Shaping a minibinder against the sulfurtransferase TusA

We start with an 86-residue minibinder that lays its beta sheet against helices and loops of TusA, a sulfurtransferase from Pseudomonadota. All structures and binding effects here are computed, not measured.

The target: MAHYDLDARRLLCPMPVIKTQNMAKKLAHGDTLTVLATDPGAKHDLPCWCRINGHKLIECKDLDGEIHITLELIKD

The starting binder: SKHYSIEIRGKKVDEELINRAREAFKKVANKNGIPTISDEEFEKMFRKAAEIGYGVTAKLKDGYKLWIAVSPSDNPMVLILIGKED

The two are predicted to dock like this:
């Protein structure tokens, strides 16, 4: 299982979700992805994206306006 | 699995963009046997999403969820997600 980072900083809703979705297509079941974002909406949107797509939300940290969302890909 | 994504770009948030998004949603939903919502309810979600700057969620029948996000830019991007949740 591999770990990846995705830079989605300075992008506004829904672009962080679109980038995450496109990256997720390339990843395997059990891989983890940390998305970096600065749009405050990403704290709402990326967890929603995980729930809708059946992926696992590992962690959501807000570090002085920089949001780090870590998720695990669940693929059948 | 049962996850669908629709991306639409427009020139501005107006009735034409909302109609395009609604018809795209209906097309995906009908093709895949997914329950829909009323035209008025879809428009309300779309306009709310455009106003608040992050996605709006609604529950559909049969455990499906509809999520709509609309960017606030001059050339708005619309993202519609449909997925089945536990």
């Amino acid at each position: 299982m591999a770990h990846y980072d995705l830079d989605a900083r300075r992008l506004l809703c829904p672009m962080p979700v679109i980038k995450t979705q496109n990256m997720a297509k390339k990843l395997a079941h059990g891989d983890t992805l940390t998305v970096l974002a600065t749009d405050p909406g990403a704290k709402h949107d990326l967890p929603c994206w995980c729930r809708i797509n059946g992926h696992k939300l590992i962690e959501c940290k807000d570090l002085d306006g920089e949001i780090h969302i870590t998720l695990e890909l669940i693929k059948d | 699995s049962k996850h669908y994504s629709i991306e639409i770009r427009g020139k501005k948030v107006d009735e034409e963009l909302i109609n395009r998004a609604r018809e795209a949603f209906k097309k995906v939903a009908n093709k895949n046997g997914i329950p829909t919502i009323s035209d008025e309810e879809f428009e309300k979600m779309f306009r709310k999403a455009a106003e608040i700057g992050y996605g709006v969620t609604a529950k559909l029948k049969d455990g499906y969820k509809l999520w709509i996000a609309v960017s606030p830019s001059d050339n708005p991007m619309v993202l519609i997600l449909i997925g089945k949740e536990d």

In the middle of the interface, binder Trp67, Met77, Leu79 and Leu81 cover a largely nonpolar target surface that includes Pro14, Val17, Ile18, Trp49 and Ile52. Around it, binder His3, Ser5 and Gly55 supply hydrogen bonds. Each trial edits the best design so far, the current lead, and is compared with it.

Trial 1 combines Glu7Leu, Ala69Thr and Met77Phe. Binder Glu7 rests on target Ile18, Ala69 grazes target Cys13 and Pro14, and Met77 covers target Pro14 and Ile18. Would you expect a better or a worse binder?

Result: A far worse one, by prediction. No reliable bound arrangement emerges, so the contacts cannot tell us which edit is responsible.

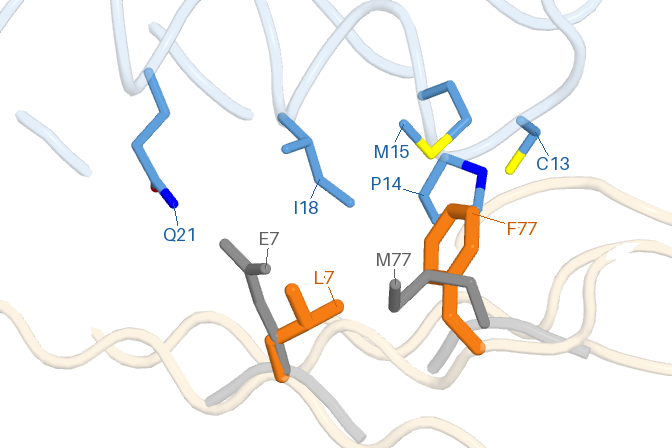
Met77Phe and Glu7Leu, laid onto the earlier pose near target Pro14 and Ile18, with old side chains gray, new ones orange and target residues blue. Each close-up shows one of several predicted models, with close polar atoms joined by dashes; the text goes by what most predictions agree on, which may be fewer bonds.

Trial 2 makes Leu81Ala in the fourth strand, where the leucine lies against target Trp49 and Ile52. Does this variant enhance binding?

Result: No, predicted binding is greatly reduced, and the binder finds no dependable position. Alanine probably cannot reach the hydrophobic patch that leucine covers.

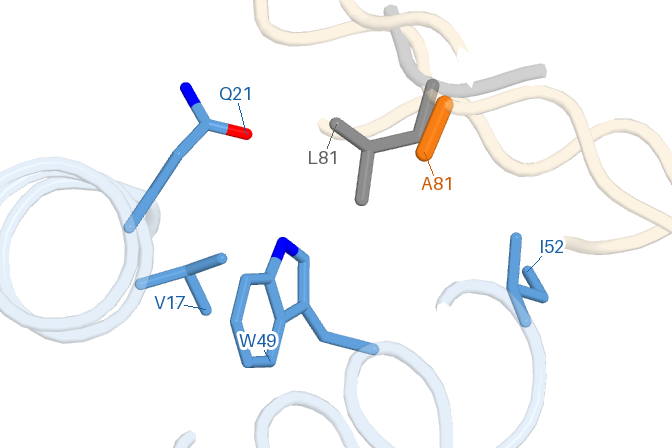
Leu81Ala beside target Trp49 and Ile52.

Trial 3 brings His3Tyr, Tyr54Lys and Lys61Glu. Binder His3 hydrogen-bonds to the target backbone at Ile52 and Asn53, Tyr54 leans on target Gly41 and His44, and Lys61 has no lasting partner across the interface. Do we lose affinity?

Result: Yes, predicted affinity falls steeply, and the placement becomes uncertain. Disturbing the histidine's bonds or the tyrosine's packing could explain it, but neither change is isolated.

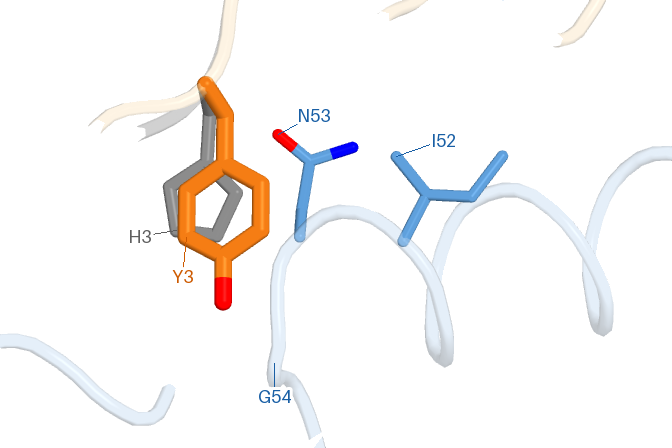
His3Tyr, laid onto the earlier pose, near target Ile52 and Asn53.

Trial 4 tries Glu7Val, Tyr54Asn and Met77Val, shortening side chains that between them touch target Pro14, Ile18, Gly41 and His44. Is this a better or a worse binder?

Result: A worse binder, as modelled. The binder shifts, both valines meet target Pro14, and the asparagine keeps only target His44. Binder Trp67 leaves target Val17 and binder Leu79 leaves target Ile18, suggesting poorer coverage of the nonpolar surface.

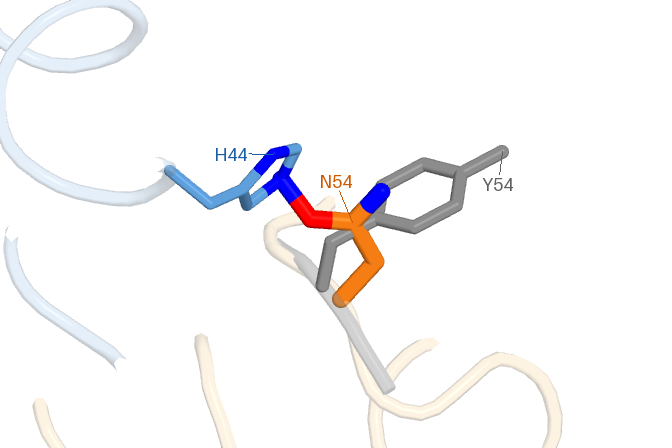
Tyr54Asn near target His44, with the old binder laid onto the new pose.

Trial 5 pairs Tyr54Ser, in the loop over target Gly41 and His44, with Met77Ile, in the strand over target Pro14 and Ile18. Does the pair enhance binding?

Result: Yes, it enhances predicted binding, and both edits enter the current lead. The serine hydrogen-bonds to target Asp45, and the isoleucine contacts target Pro14 and Met15. Binder His3 now bonds to the side chain of target Asn53 instead of its backbone. A hydroxyl suits a carboxylate, though we cannot credit either edit alone.

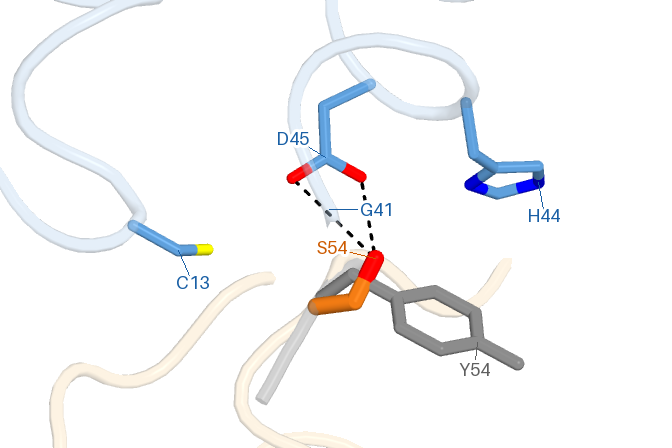
Tyr54Ser among target Gly41, His44 and Asp45.

Trial 6 makes Ser5Phe, Gly53Asp and Lys59Glu. Binder Ser5 hydrogen-bonds to target Gln21, Gly53 brushes target Cys13, and Lys59 makes no persistent target contact. Do these edits cost affinity?

Result: Yes, computed affinity drops sharply. The binder docks differently, with the phenylalanine on target Cys48, the aspartate just reaching target Asn53 and the glutamate unengaged. The bulky ring may not fit the serine's polar site.

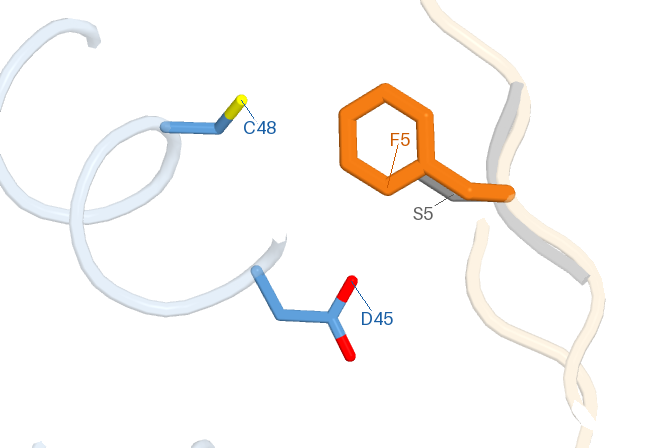
Ser5Phe near target Asp45 and Cys48, with the old binder laid onto the new pose.

Trial 7 is Lys65Ala, in the third strand, where the lysine sits close to target Arg51. Could I ask you to judge: a better binder or a worse one?

Result: A better binder is predicted, and the edit is carried forward. The alanine settles against target Ile52, although binder Ile77 loses target Met15. Removing the repulsion between two positive charges is the likely benefit.

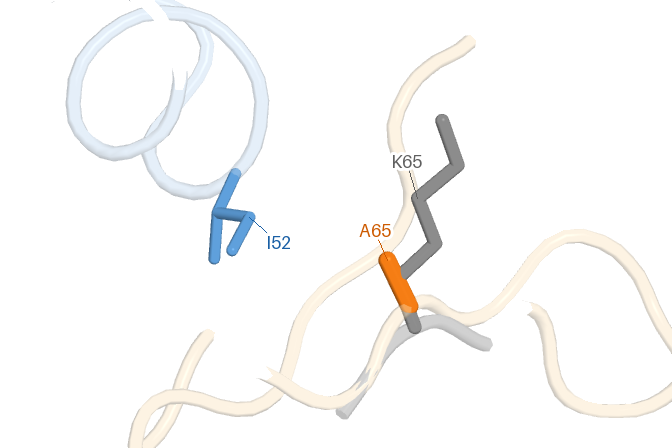
Lys65Ala next to target Ile52.

Trial 8 combines Trp67Met and Ile77Phe. The tryptophan spans target Val17, Asp45, Cys48 and Ile52, while the isoleucine touches target Pro14. Does this variant enhance binding?

Result: No, modelled binding is much reduced. The phenylalanine reaches target Pro14 and Ile18, but the methionine only skims the tryptophan's site. Binder Gly55 and Thr57 gain contacts, while binder Glu85 loses its salt bridge to target Arg51. Losing the broad ring plausibly outweighs the gains.

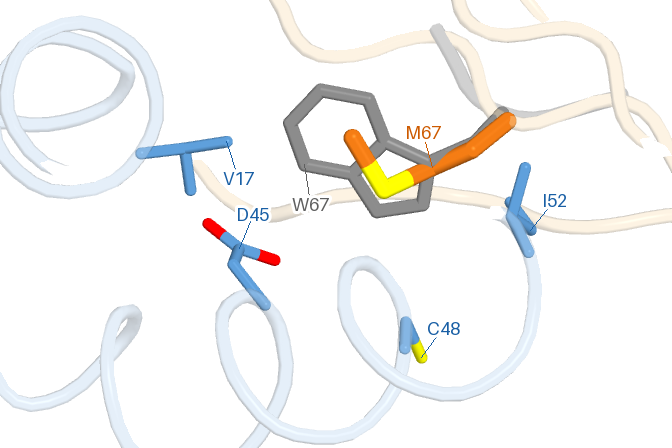
Trp67Met facing target Val17, Asp45, Cys48 and Ile52.

Trial 9 makes Ser5His and Ser54Met, replacing serines that hydrogen-bond to target Gln21 and Asp45, respectively. Do we lose affinity?

Result: Yes, expected affinity falls a long way. The histidine touches target Gln21 without bonding, the methionine makes only glancing contacts, and binder His3 loses its bond to target Asn53. The missing hydrogen bonds probably account for much of the loss.

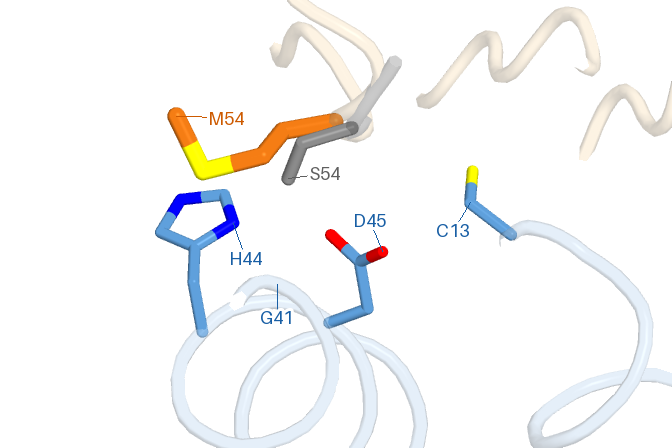
Ser54Met near target Cys13, Gly41 and Asp45.

Trial 10 makes Trp67Leu alone, exchanging the ring over target Val17, Asp45, Cys48 and Ile52 for a branched side chain. A better or a worse binder?

Result: Far worse, in the prediction. The binder slides, leaving the leucine in faint contact with target Pro14, Val17, Ile18 and Gln21. Binder Ser54 and Glu85 lose their links to target Asp45 and Arg51. In this design, the tryptophan seems to hold the binder in place.

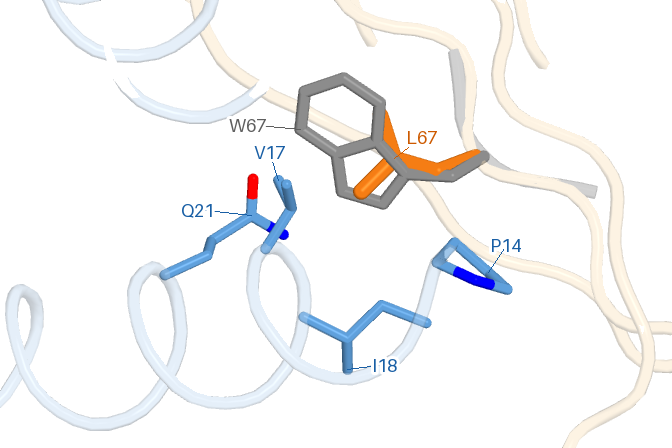
Trp67Leu near target Val17 and Ile18, with the old binder laid onto the new pose.

Trial 11 is Ala69Leu, at a third-strand position that just reaches target Cys13 and Pro14. Does the larger side chain enhance binding?

Result: No, it greatly reduces predicted binding, leaving no trustworthy placement. There may be too little room beside this target loop.

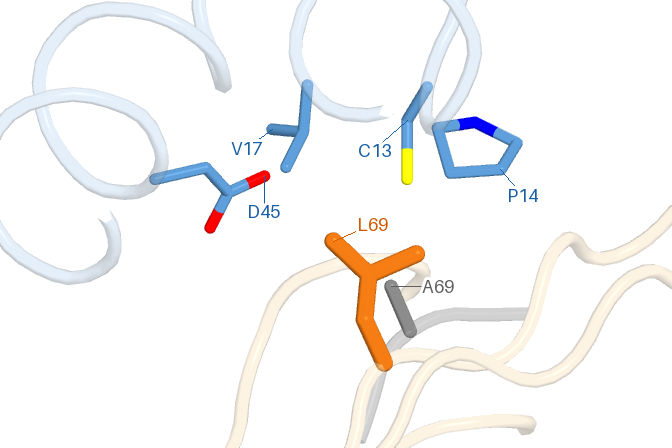
Ala69Leu beside target Cys13 and Pro14.

Trial 12 makes Leu66Ile, at a third-strand residue with no regular target contact. Do we lose affinity?

Result: Yes, predicted affinity falls. The isoleucine does not engage the target either, so the contacts leave this unexplained.

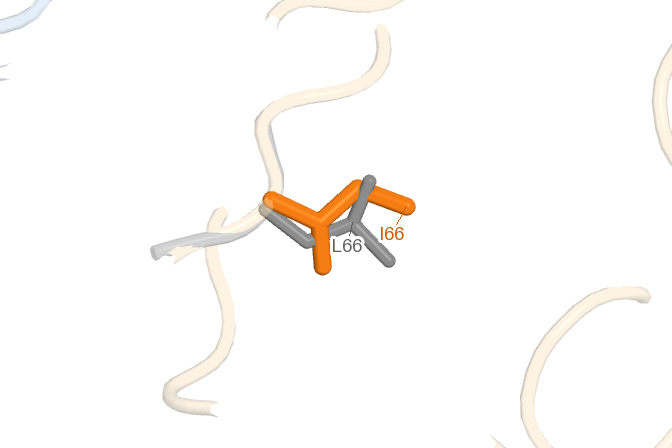
Leu66Ile, with no target residue close enough to draw.

Trial 13 combines Glu7Ile, Thr57Asp and Trp67Leu. In the current lead, Glu7 grazes target Ile18, second-strand Thr57 brushes target His44 and Cys48, and Trp67 covers target Val17, Asp45, Cys48 and Ile52. Would you call this a better or a worse binder?

Result: A better binder, as computed, and all three edits join the current lead. The isoleucine nestles against target Ile18, and the leucine against target Cys48. The aspartate hydrogen-bonds to target His44, touches Cys48 and forms a salt bridge with Arg51. The backbone of binder Gly55 gains a bond to target His44, and binder Pro72 meets target Leu12. Since Trp67Leu alone was so costly, its companions probably supply anchoring that makes the tryptophan dispensable.

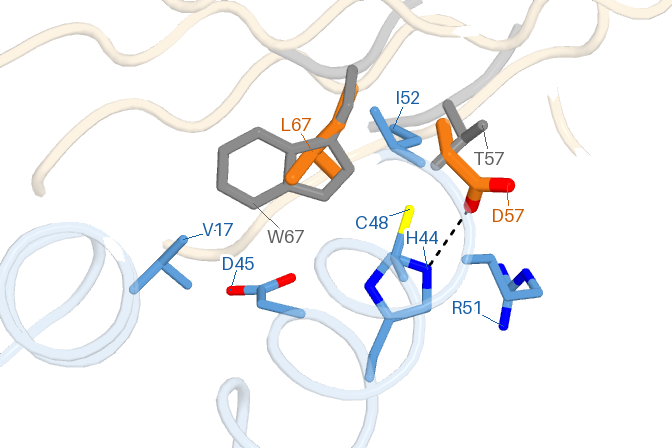
Trp67Leu and Thr57Asp near target His44, Cys48 and Arg51.

Trial 14 makes Ser54Tyr, restoring the starting residue where serine bonds to target Asp45. Does this enhance binding?

Result: No, predicted binding is about unchanged, and the serine stays. The tyrosine lies on target Gly41 and His44, while binder Asp57 loses its packing against target His44 and binder Pro72 leaves target Leu12. Gains and losses appear to cancel.

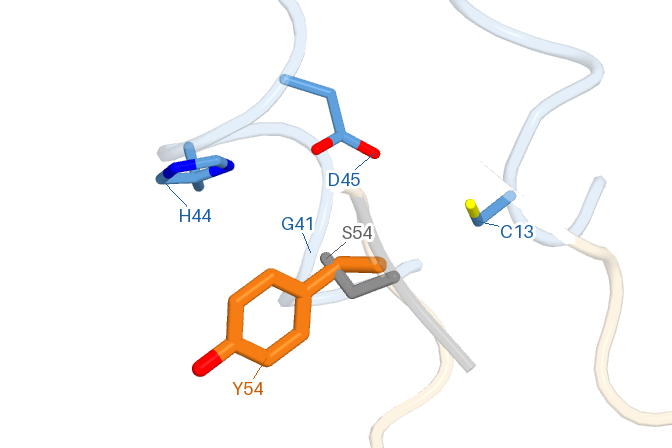
Ser54Tyr among target Gly41, His44 and Asp45.

Trial 15 brings Ser1Tyr, Ala69Leu and Ser71Lys. Binder Ser1 lightly contacts target Asp76, while binder Ala69 and Ser71 skim target Cys13 and Pro14. Do we lose affinity?

Result: Yes, modelled affinity falls heavily. The tyrosine and lysine remain peripheral. The leucine presses on target Cys13, Pro14 and Asp45, but binder Ile7, Asp57 and Pro72 all lose packing. It may wedge the surfaces apart, which would also fit trial 11.

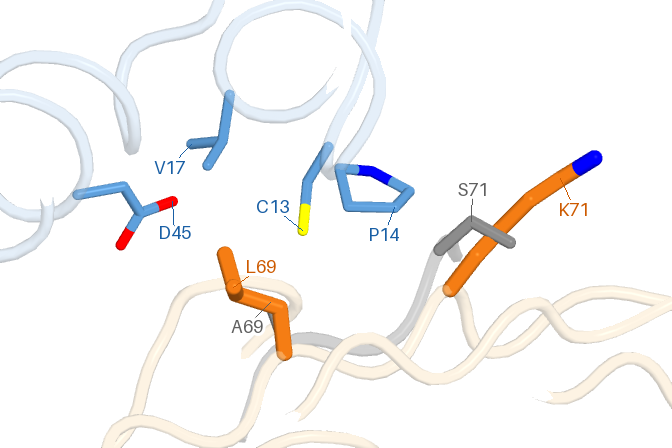
Ala69Leu and Ser71Lys near target Cys13, Pro14 and Asp45.

Trial 16 is Ser71Arg, in the binder loop that brushes target Cys13 and Pro14. Does it give a better or a worse binder?

Result: Neither; predicted binding stays comparable, and the edit is not kept. The arginine touches the same residues just as lightly, and binder Pro72 loses target Leu12, apparently at little cost.

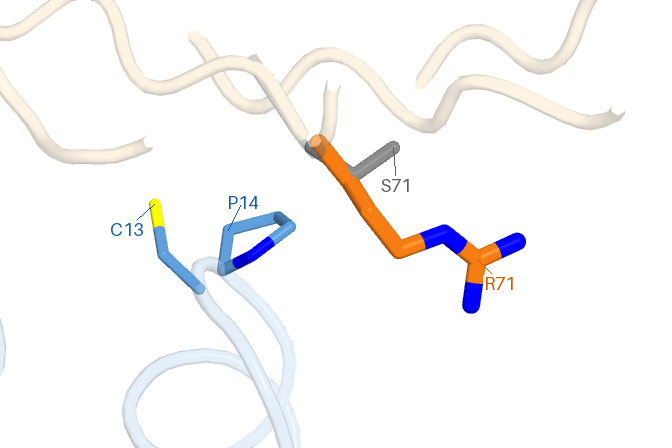
Ser71Arg beside target Cys13 and Pro14.

The best design is that of trial 13, predicted to bind far better than the start. It carries Glu7Ile, Tyr54Ser, Thr57Asp, Lys65Ala, Trp67Leu and Met77Ile.

Its sequence: SKHYSIIIRGKKVDEELINRAREAFKKVANKNGIPTISDEEFEKMFRKAAEIGSGVDAKLKDGYALLIAVSPSDNPIVLILIGKED

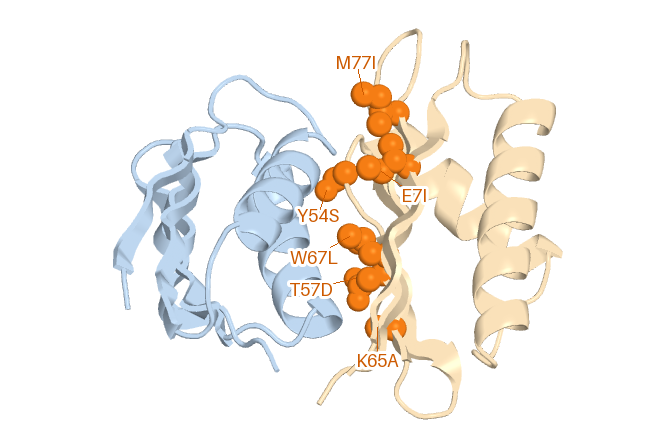
The final complex, with the target pale blue, the binder pale orange and side chains that differ from the start as orange spheres.

So what does TusA want from a binder? The predictions favor a hydrophobic sheet face, with binder Ile7, Ile77 and Leu79 over target Pro14, Val17 and Ile18, and binder Leu81 reaching target Trp49 and Ile52. Around it they favor polar partners: binder His3 for target Asn53, Ser5 for target Gln21, Ser54 and the Gly55 backbone for target Asp45, and Asp57 for target His44. Tyrosine serves about as well at binder position 54. Near target Arg51, they favor the binder's acidic Asp57 and Glu85, with alanine rather than lysine at 65.

The predictions argue against trimming binder Leu81 to alanine, against enlarging Ala69 and, less certainly, against bulky rings at position 5. A smaller residue at binder position 67 is favored only alongside Ile7 and Asp57; without that support, the tryptophan is preferred.